Q: The target is a bacterial putative gamma-glutamylcyclotransferase: MELLFVYGTLREPAIQKKIFGRIIPGSPGVLHGYKISSKEFTDGIYPVIFPQEMDIVKGMVLEVTSSELSNCDEYEGDGYTRFKVTLESGKTAWVYTDVAFG

The starting design is a 92-residue minibinder: LNKLNRKPSKKEVIELHELMQKYYLRIRNSKSSEEAAEIRIEGLGVLLEKLIEGKMSAKLFLKYMKEARGIEDNPELRELYERAIEVVEANQ

Folding the sequences together gives this model.
Amino acid sequence: MELLFVYGTLREPAIQKKIFGRIIPGSPGVLHGYKISSKEFTDGIYPVIFPQEMDIVKGMVLEVTSSELSNCDEYEGDGYTRFKVTLESGKTAWVYTDVAFG
Amino acid sequence: LNKLNRKPSKKEVIELHELMQKYYLRIRNSKSSEEAAEIRIEGLGVLLEKLIEGKMSAKLFLKYMKEARGIEDNPELRELYERAIEVVEANQ
């Protein structure tokens, strides 16, 4: 099982059902040293994160399988990538970030 | 050749995030404001080296420098970030 920290559409039950085939209750999580903002994409306005030592991002922590994580990679597409972070709880989780910044 | 318009690669983005997390922890664990400033100067140097070596896009470098400048209370460090921004923008 992997931990996934989500701060955008992957928090939504409808999206989880589509991507995971199930709704994952998750738990609250906090990521320090990052700020969250809104970015306009072709198909809508979505949150993005960027390093900022004075800020935090609040989100959800989902327990997912490796297969479910691969489905997330496909859903997020070429405009996003994931990396490991240490959450406020001390747990290690994956998180997605946009690549283009633009 | 337009370096400012080069989009960052996934590798560059991942490496920036990994580096920034290491510096965040070192700064949070520092024993003084002087030590924290030294760590921030070290971080700037590492990012500048990556830029010079072509391992980091100017777009990503400038994004980070401008964010760091925006929250920096130390006037000497603010000036250092500002000069780095000016040099990179002038060379693009």
């Amino acid at each position: 099982m992997e931990l996934l920290f989500v701060y955008g559409t992957l928090r939504e039950p409808a999206i989880q059902k589509k991507i995971f085939g199930r709704i994952i209750p998750g738990s609250p999580g906090v990521l320090h040293g990052y700020k969250i903002s809104s970015k306009e994409f072709t198909d809508g306005i979505y949150p993005v994160i960027f390093p900022q030592e004075m800020d935090i991002v609040k989100g959800m922590v989902l327990e997912v399988t490796s297969s479910e994580l691969s489905n997330c990679d496909e859903y997020e597409g070429d405009g996003y990538t994931r990396f490991k972070v240490t959450l406020e709880s001390g747990k290690t989780a994956w998180v997605y970030t946009d690549v283009a910044f633009g | 050749l337009n370096k400012l318009n080069r989009k960052p690669s996934k590798k560059e983005v991942i490496e920036l995030h990994e580096l920034m997390q290491k510096y965040y922890l070192r700064i949070r664990n520092s024993k003084s404001s002087e030590e924290a400033a030294e760590i921030r100067i070290e971080g700037l140097g590492v990012l500048l080296e990556k830029l010079i070596e072509g391992k980091m896009s100017a777009k990503l470098f400038l994004k980070y420098m401008k964010e760091a400048r925006g929250i920096e209370d130390n006037p000497e460090l603010r000036e250092l970030y500002e000069r780095a921004i000016e040099v990179v923008e002038a060379n693009q």

How does it sit?

A: Binder helix 1 lies across target strands bearing Tyr34, Pro51 and Phe83. Helix 3 meets the target's Phe50, Gln52 and Phe101, while helix 2 forms a salt bridge to its Glu53. All structures and binding effects here are model predictions, so experiments might show something different.

Q: The first trial puts phenylalanine in place of both Leu16 and His17 in the binder. What happens?

A: The calculation is indifferent, so the start remains the incumbent. Phe16 adds target Pro51, and Phe17 reaches target Phe50 and Phe101. Losing the histidine's hydrogen bond to target Tyr34 may offset that packing.

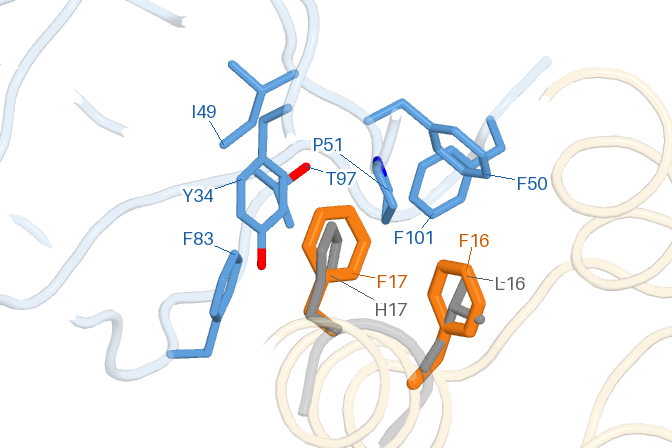
Phe16 and Phe17 near target Tyr34 and Phe50, with old side chains gray, new ones orange and target residues blue. Dashes in these pictures mark polar contacts in a single prediction; the description keeps to bonds found in a majority of the models.

Q: What about glutamine in place of Lys10 and glutamate in place of His17?

A: The pair is strongly disfavored by the calculation, and no reliable pose emerges. Lys10 had lain against target Asp78, Thr81 and Val99. Removing its charge beside an aspartate could be costly, as could putting an acid among aromatic rings.

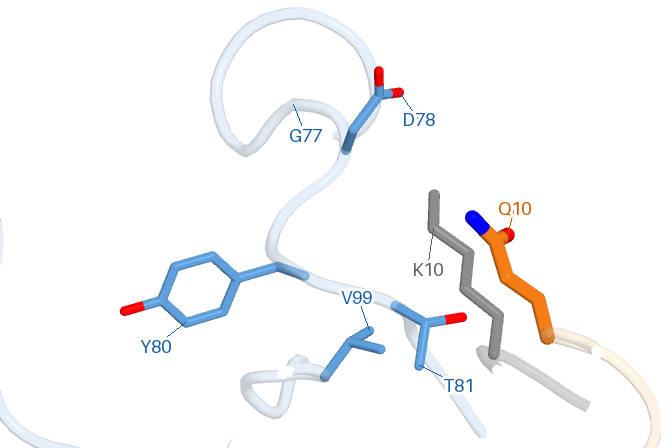
Gln10, overlaid on the earlier pose, near target Asp78 and Thr81.

Q: Tyrosine in place of Met20, with isoleucine in place of Leu60?

A: This is superior by the score and becomes the incumbent. Met20 touched only target Pro51; tyrosine also covers Gly33, Tyr34 and Glu53 and hydrogen-bonds to the Gly33 backbone. Ile60 still meets target Phe101. The tyrosine is the likelier contributor, though it is not tested alone.

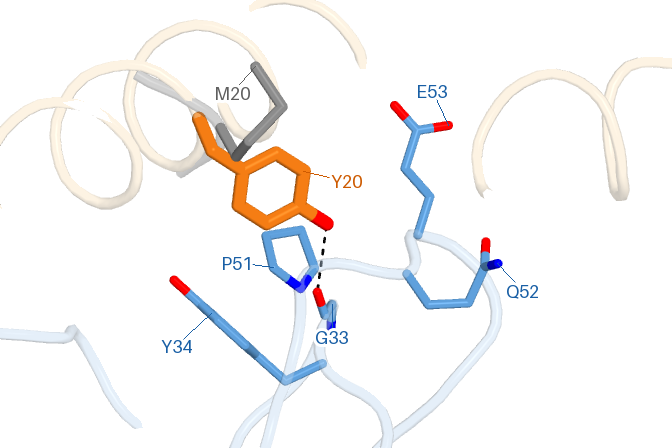
Tyr20 beside target Gly33, Tyr34 and Pro51.

Q: And phenylalanine in place of Leu16 and His17 on this background?

A: Now they are expected to help, and both carry forward. Phe16 moves from leucine's contact with target Phe101 to Phe50 and Pro51, while Phe17 adds Phe101. Binder Gln21 gains a hydrogen bond to target Tyr34, perhaps compensating for the histidine's.

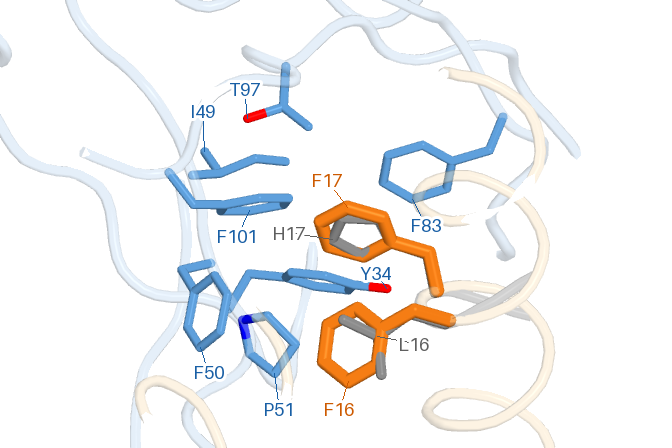
Phe16 and Phe17 among target Phe50, Pro51 and Phe101.

Q: Next come leucine in place of Val13, aspartate in place of Tyr20, glutamate in place of Lys63 and phenylalanine in place of Glu67.

A: The set is far inferior by the score, with no dependable pose. It removes the ring over target Gly33 and the salt bridge to target Lys35, and alters two contacts with Phe101. No single edit can be blamed.

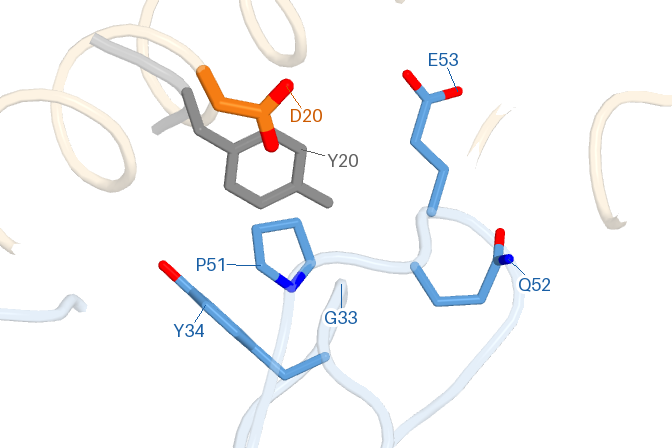
Asp20, overlaid on the earlier pose, near target Gly33 and Glu53.

Q: Serine in place of both Glu67 and Ile71?

A: The score is about level, so the incumbent stays. The salt bridge to target Lys35 and the packing on Met54 disappear, but both serines hydrogen-bond to target Gln52, and Ser67 also to the Pro51 backbone. The exchange seems even.

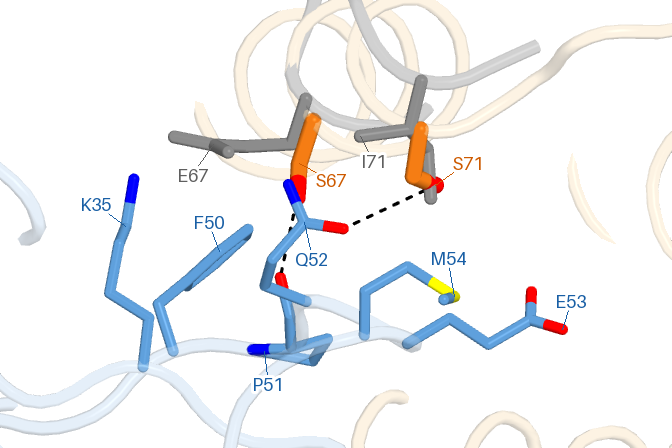
Ser67 and Ser71 beside target Pro51 and Gln52.

Q: Tryptophan in place of Ile14, glutamate in place of Gln21, and serine in place of Tyr24 and Glu67?

A: These are expected to hurt considerably. Trp14 only grazes the target, as isoleucine did, and Glu21 keeps the bond to target Tyr34. Ser24 gives up the packing on target His32, Gly33 and Glu53, a plausible cause, since Ser67 was tolerated earlier.

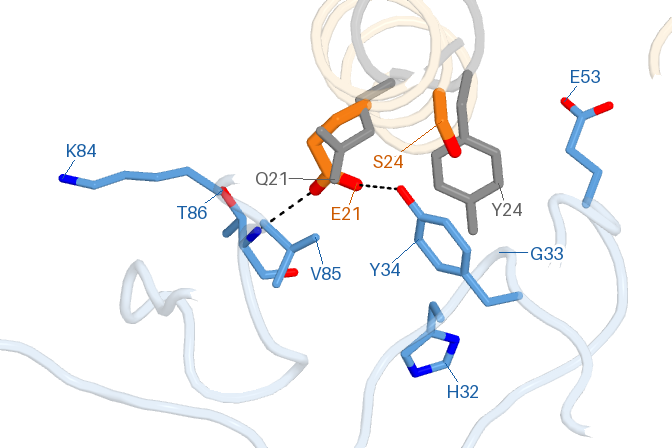
Glu21 and Ser24 near target His32, Tyr34 and Val85.

Q: Methionine in place of Gly43, with serine in place of Glu67, Ile71 and Glu72?

A: The calculation favors this, making it the incumbent. Ser67 and Ser71 again bond to target Gln52. That pair alone was neutral, which points to Met43, Ser72 or both, yet neither steadily touches the target. Methionine may stabilize helix 2 better than glycine, but the contacts do not explain the gain.

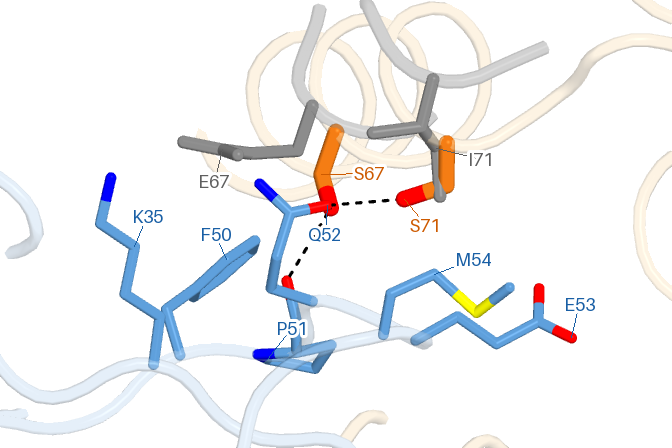
Ser67 and Ser71 near target Phe50, Pro51 and Gln52.

Q: Serine in place of Tyr20 and glutamine in place of Tyr24?

A: They are heavily disfavored by the calculation. Ser20 retains only target Pro51. Gln24 hydrogen-bonds to the target's Gly33 backbone but leaves His32 and Glu53. Apparently that bond cannot replace the coverage of two rings.

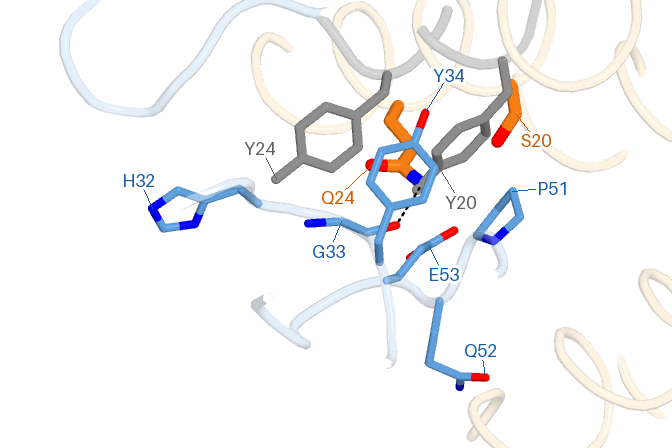
Ser20 and Gln24 near target His32, Gly33 and Pro51.

Q: Isoleucine in place of Val13, tyrosine in place of Phe16, arginine in place of Lys59 and asparagine in place of Ser67?

A: By the score, this is much inferior. The first three keep their target partners, but Asn67 loses serine's hydrogen bonds to target Pro51 and Gln52. That loss may matter, as may crowding from the larger side chains.

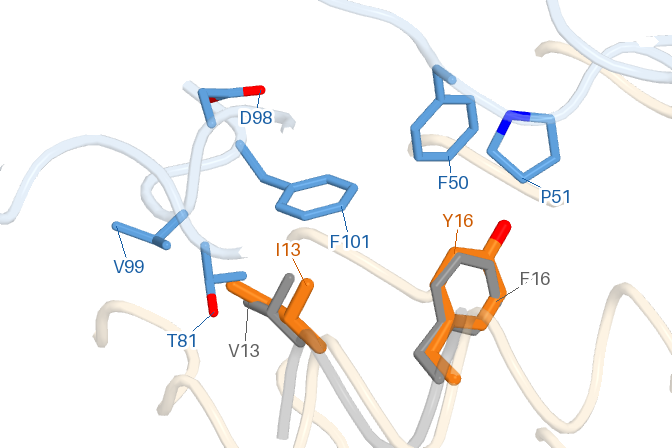
Ile13 and Tyr16 near target Phe50, Val99 and Phe101.

Q: Glutamate in place of Arg40 and isoleucine in place of Tyr64?

A: A large penalty to binding is expected. The salt bridge to target Glu53 vanishes, and the new acid may repel it. Ile64 hardly reaches target Phe50, whereas tyrosine rested on both Phe50 and Pro51.

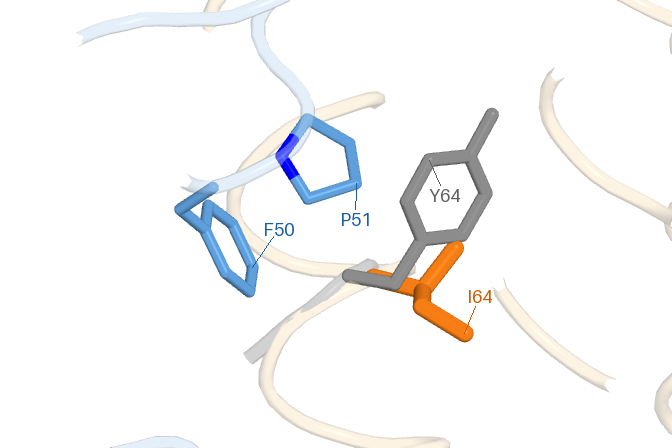
Ile64 near target Phe50 and Pro51.

Q: Isoleucine in place of Val13, methionine in place of Phe16, leucine in place of Ile27 and lysine in place of Arg40?

A: The calculation strongly disfavors them. Ile13 loses target Thr81, but Met16 keeps the same partners, Leu27 stays peripheral and Lys40 preserves the salt bridge. Such small contact changes leave the drop largely unexplained.

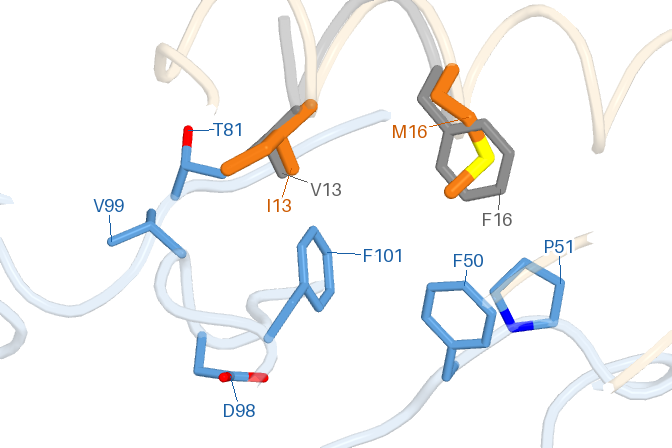
Ile13 and Met16 near target Phe50, Thr81 and Val99.

Q: Leucine in place of Phe17 and glutamine in place of Tyr24?

A: This is inferior by the score. Leu17 no longer reaches target Tyr34, Phe50 or Thr97. Gln24 bonds to target Glu53 but abandons His32 and Gly33. Reduced coverage at either site could be responsible.

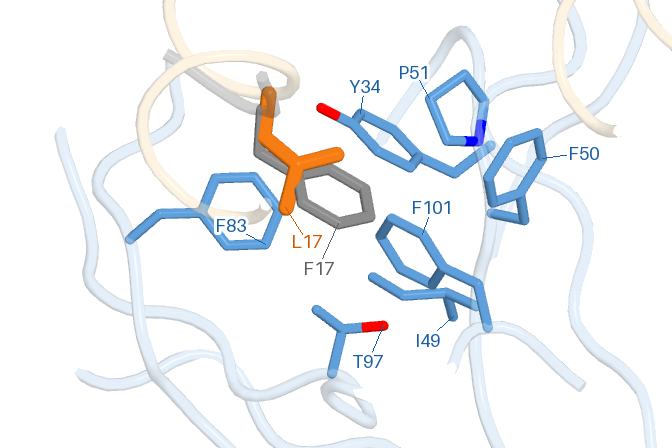
Leu17 among target Tyr34, Pro51 and Phe83.

Q: Methionine in place of Phe17 and tyrosine in place of Arg28?

A: These are expected neither to help nor to hurt, and are not kept. Met17 loses target Phe50 and Thr97 but holds Tyr34, Pro51, Phe83 and Phe101, suggesting that a long nonpolar chain can substitute for the ring. Position 28 goes from brushing target His32 to no lasting contact.

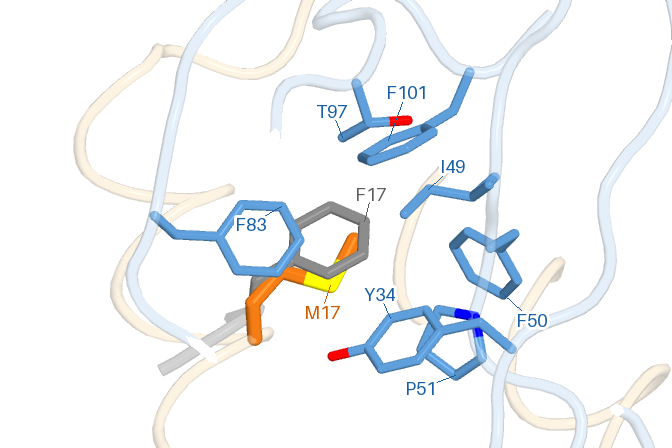
Met17 among target Tyr34, Phe83 and Phe101.

Q: Lysine in place of Tyr24 and proline in place of Ser71?

A: The variant is far inferior by the score. Lys24 merely skims the target's His32 patch, where tyrosine packed. Pro71 trades the bond to target Gln52 for contact with Met54, and may also distort the end of helix 3.

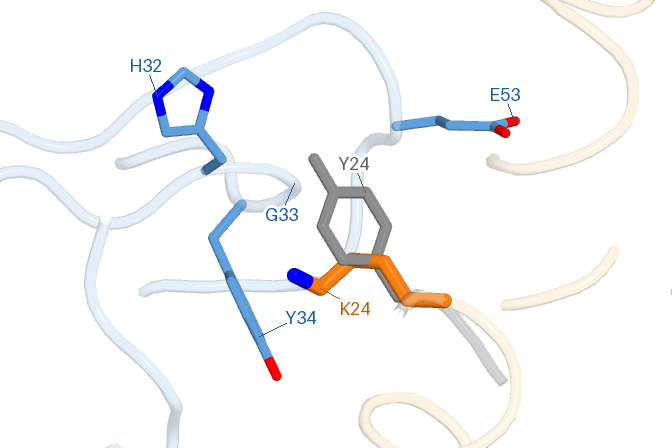
Lys24 near target His32, Gly33 and Glu53.

Q: Leucine in place of Lys10 and threonine in place of Ser67?

A: The pair is expected to hurt. Leu10 keeps only target Thr81, losing Asp78, Val99 and the hydrogen bond to the Tyr80 backbone. Thr67 touches target Gln52 without serine's hydrogen bonds. Either loss of polar contacts could account for it.

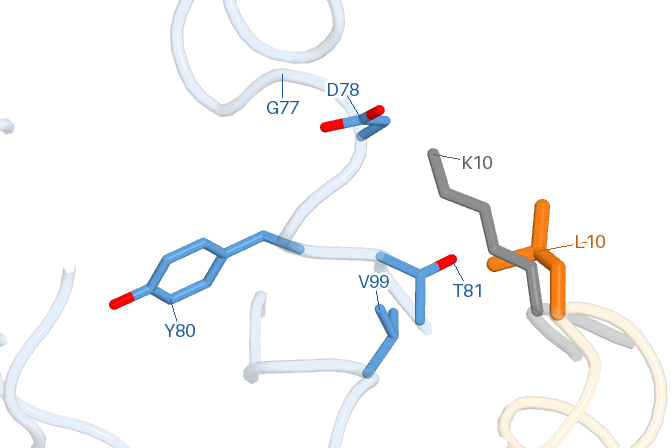
Leu10 near target Asp78, Tyr80 and Thr81.

Q: Which design comes out best?

A: The incumbent carrying Phe16, Phe17, Tyr20, Met43, Ile60, Ser67, Ser71 and Ser72 is far superior to the start by the score, with a confidently predicted interface: LNKLNRKPSKKEVIEFFELYQKYYLRIRNSKSSEEAAEIRIEMLGVLLEKLIEGKMSAKIFLKYMKSARGSSDNPELRELYERAIEVVEANQ

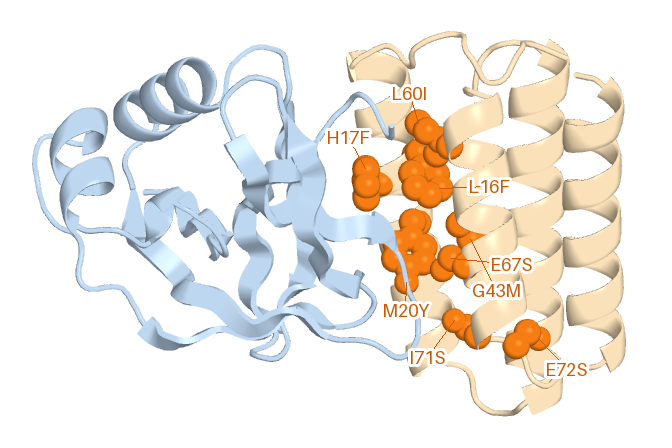
The final complex, target pale blue and binder pale orange, with changed side chains as orange spheres.

Q: What does this target want from a binder?

A: The predictions favor a broad aromatic face: binder Phe16, Phe17 and Tyr64 around target Phe50 and Pro51, and Tyr20 and Tyr24 around target Gly33. Methionine appears tolerable at 17. At the edges, they favor Lys10 beside target Asp78 and Arg40 opposite target Glu53, with serines at 67 and 71 an acceptable way to engage target Gln52.

Although these edits came in groups, the predictions argue against replacing either tyrosine at 20 or 24 with a nonaromatic polar residue, enlarging Val13, removing Lys10, or placing acids at 17 or 40.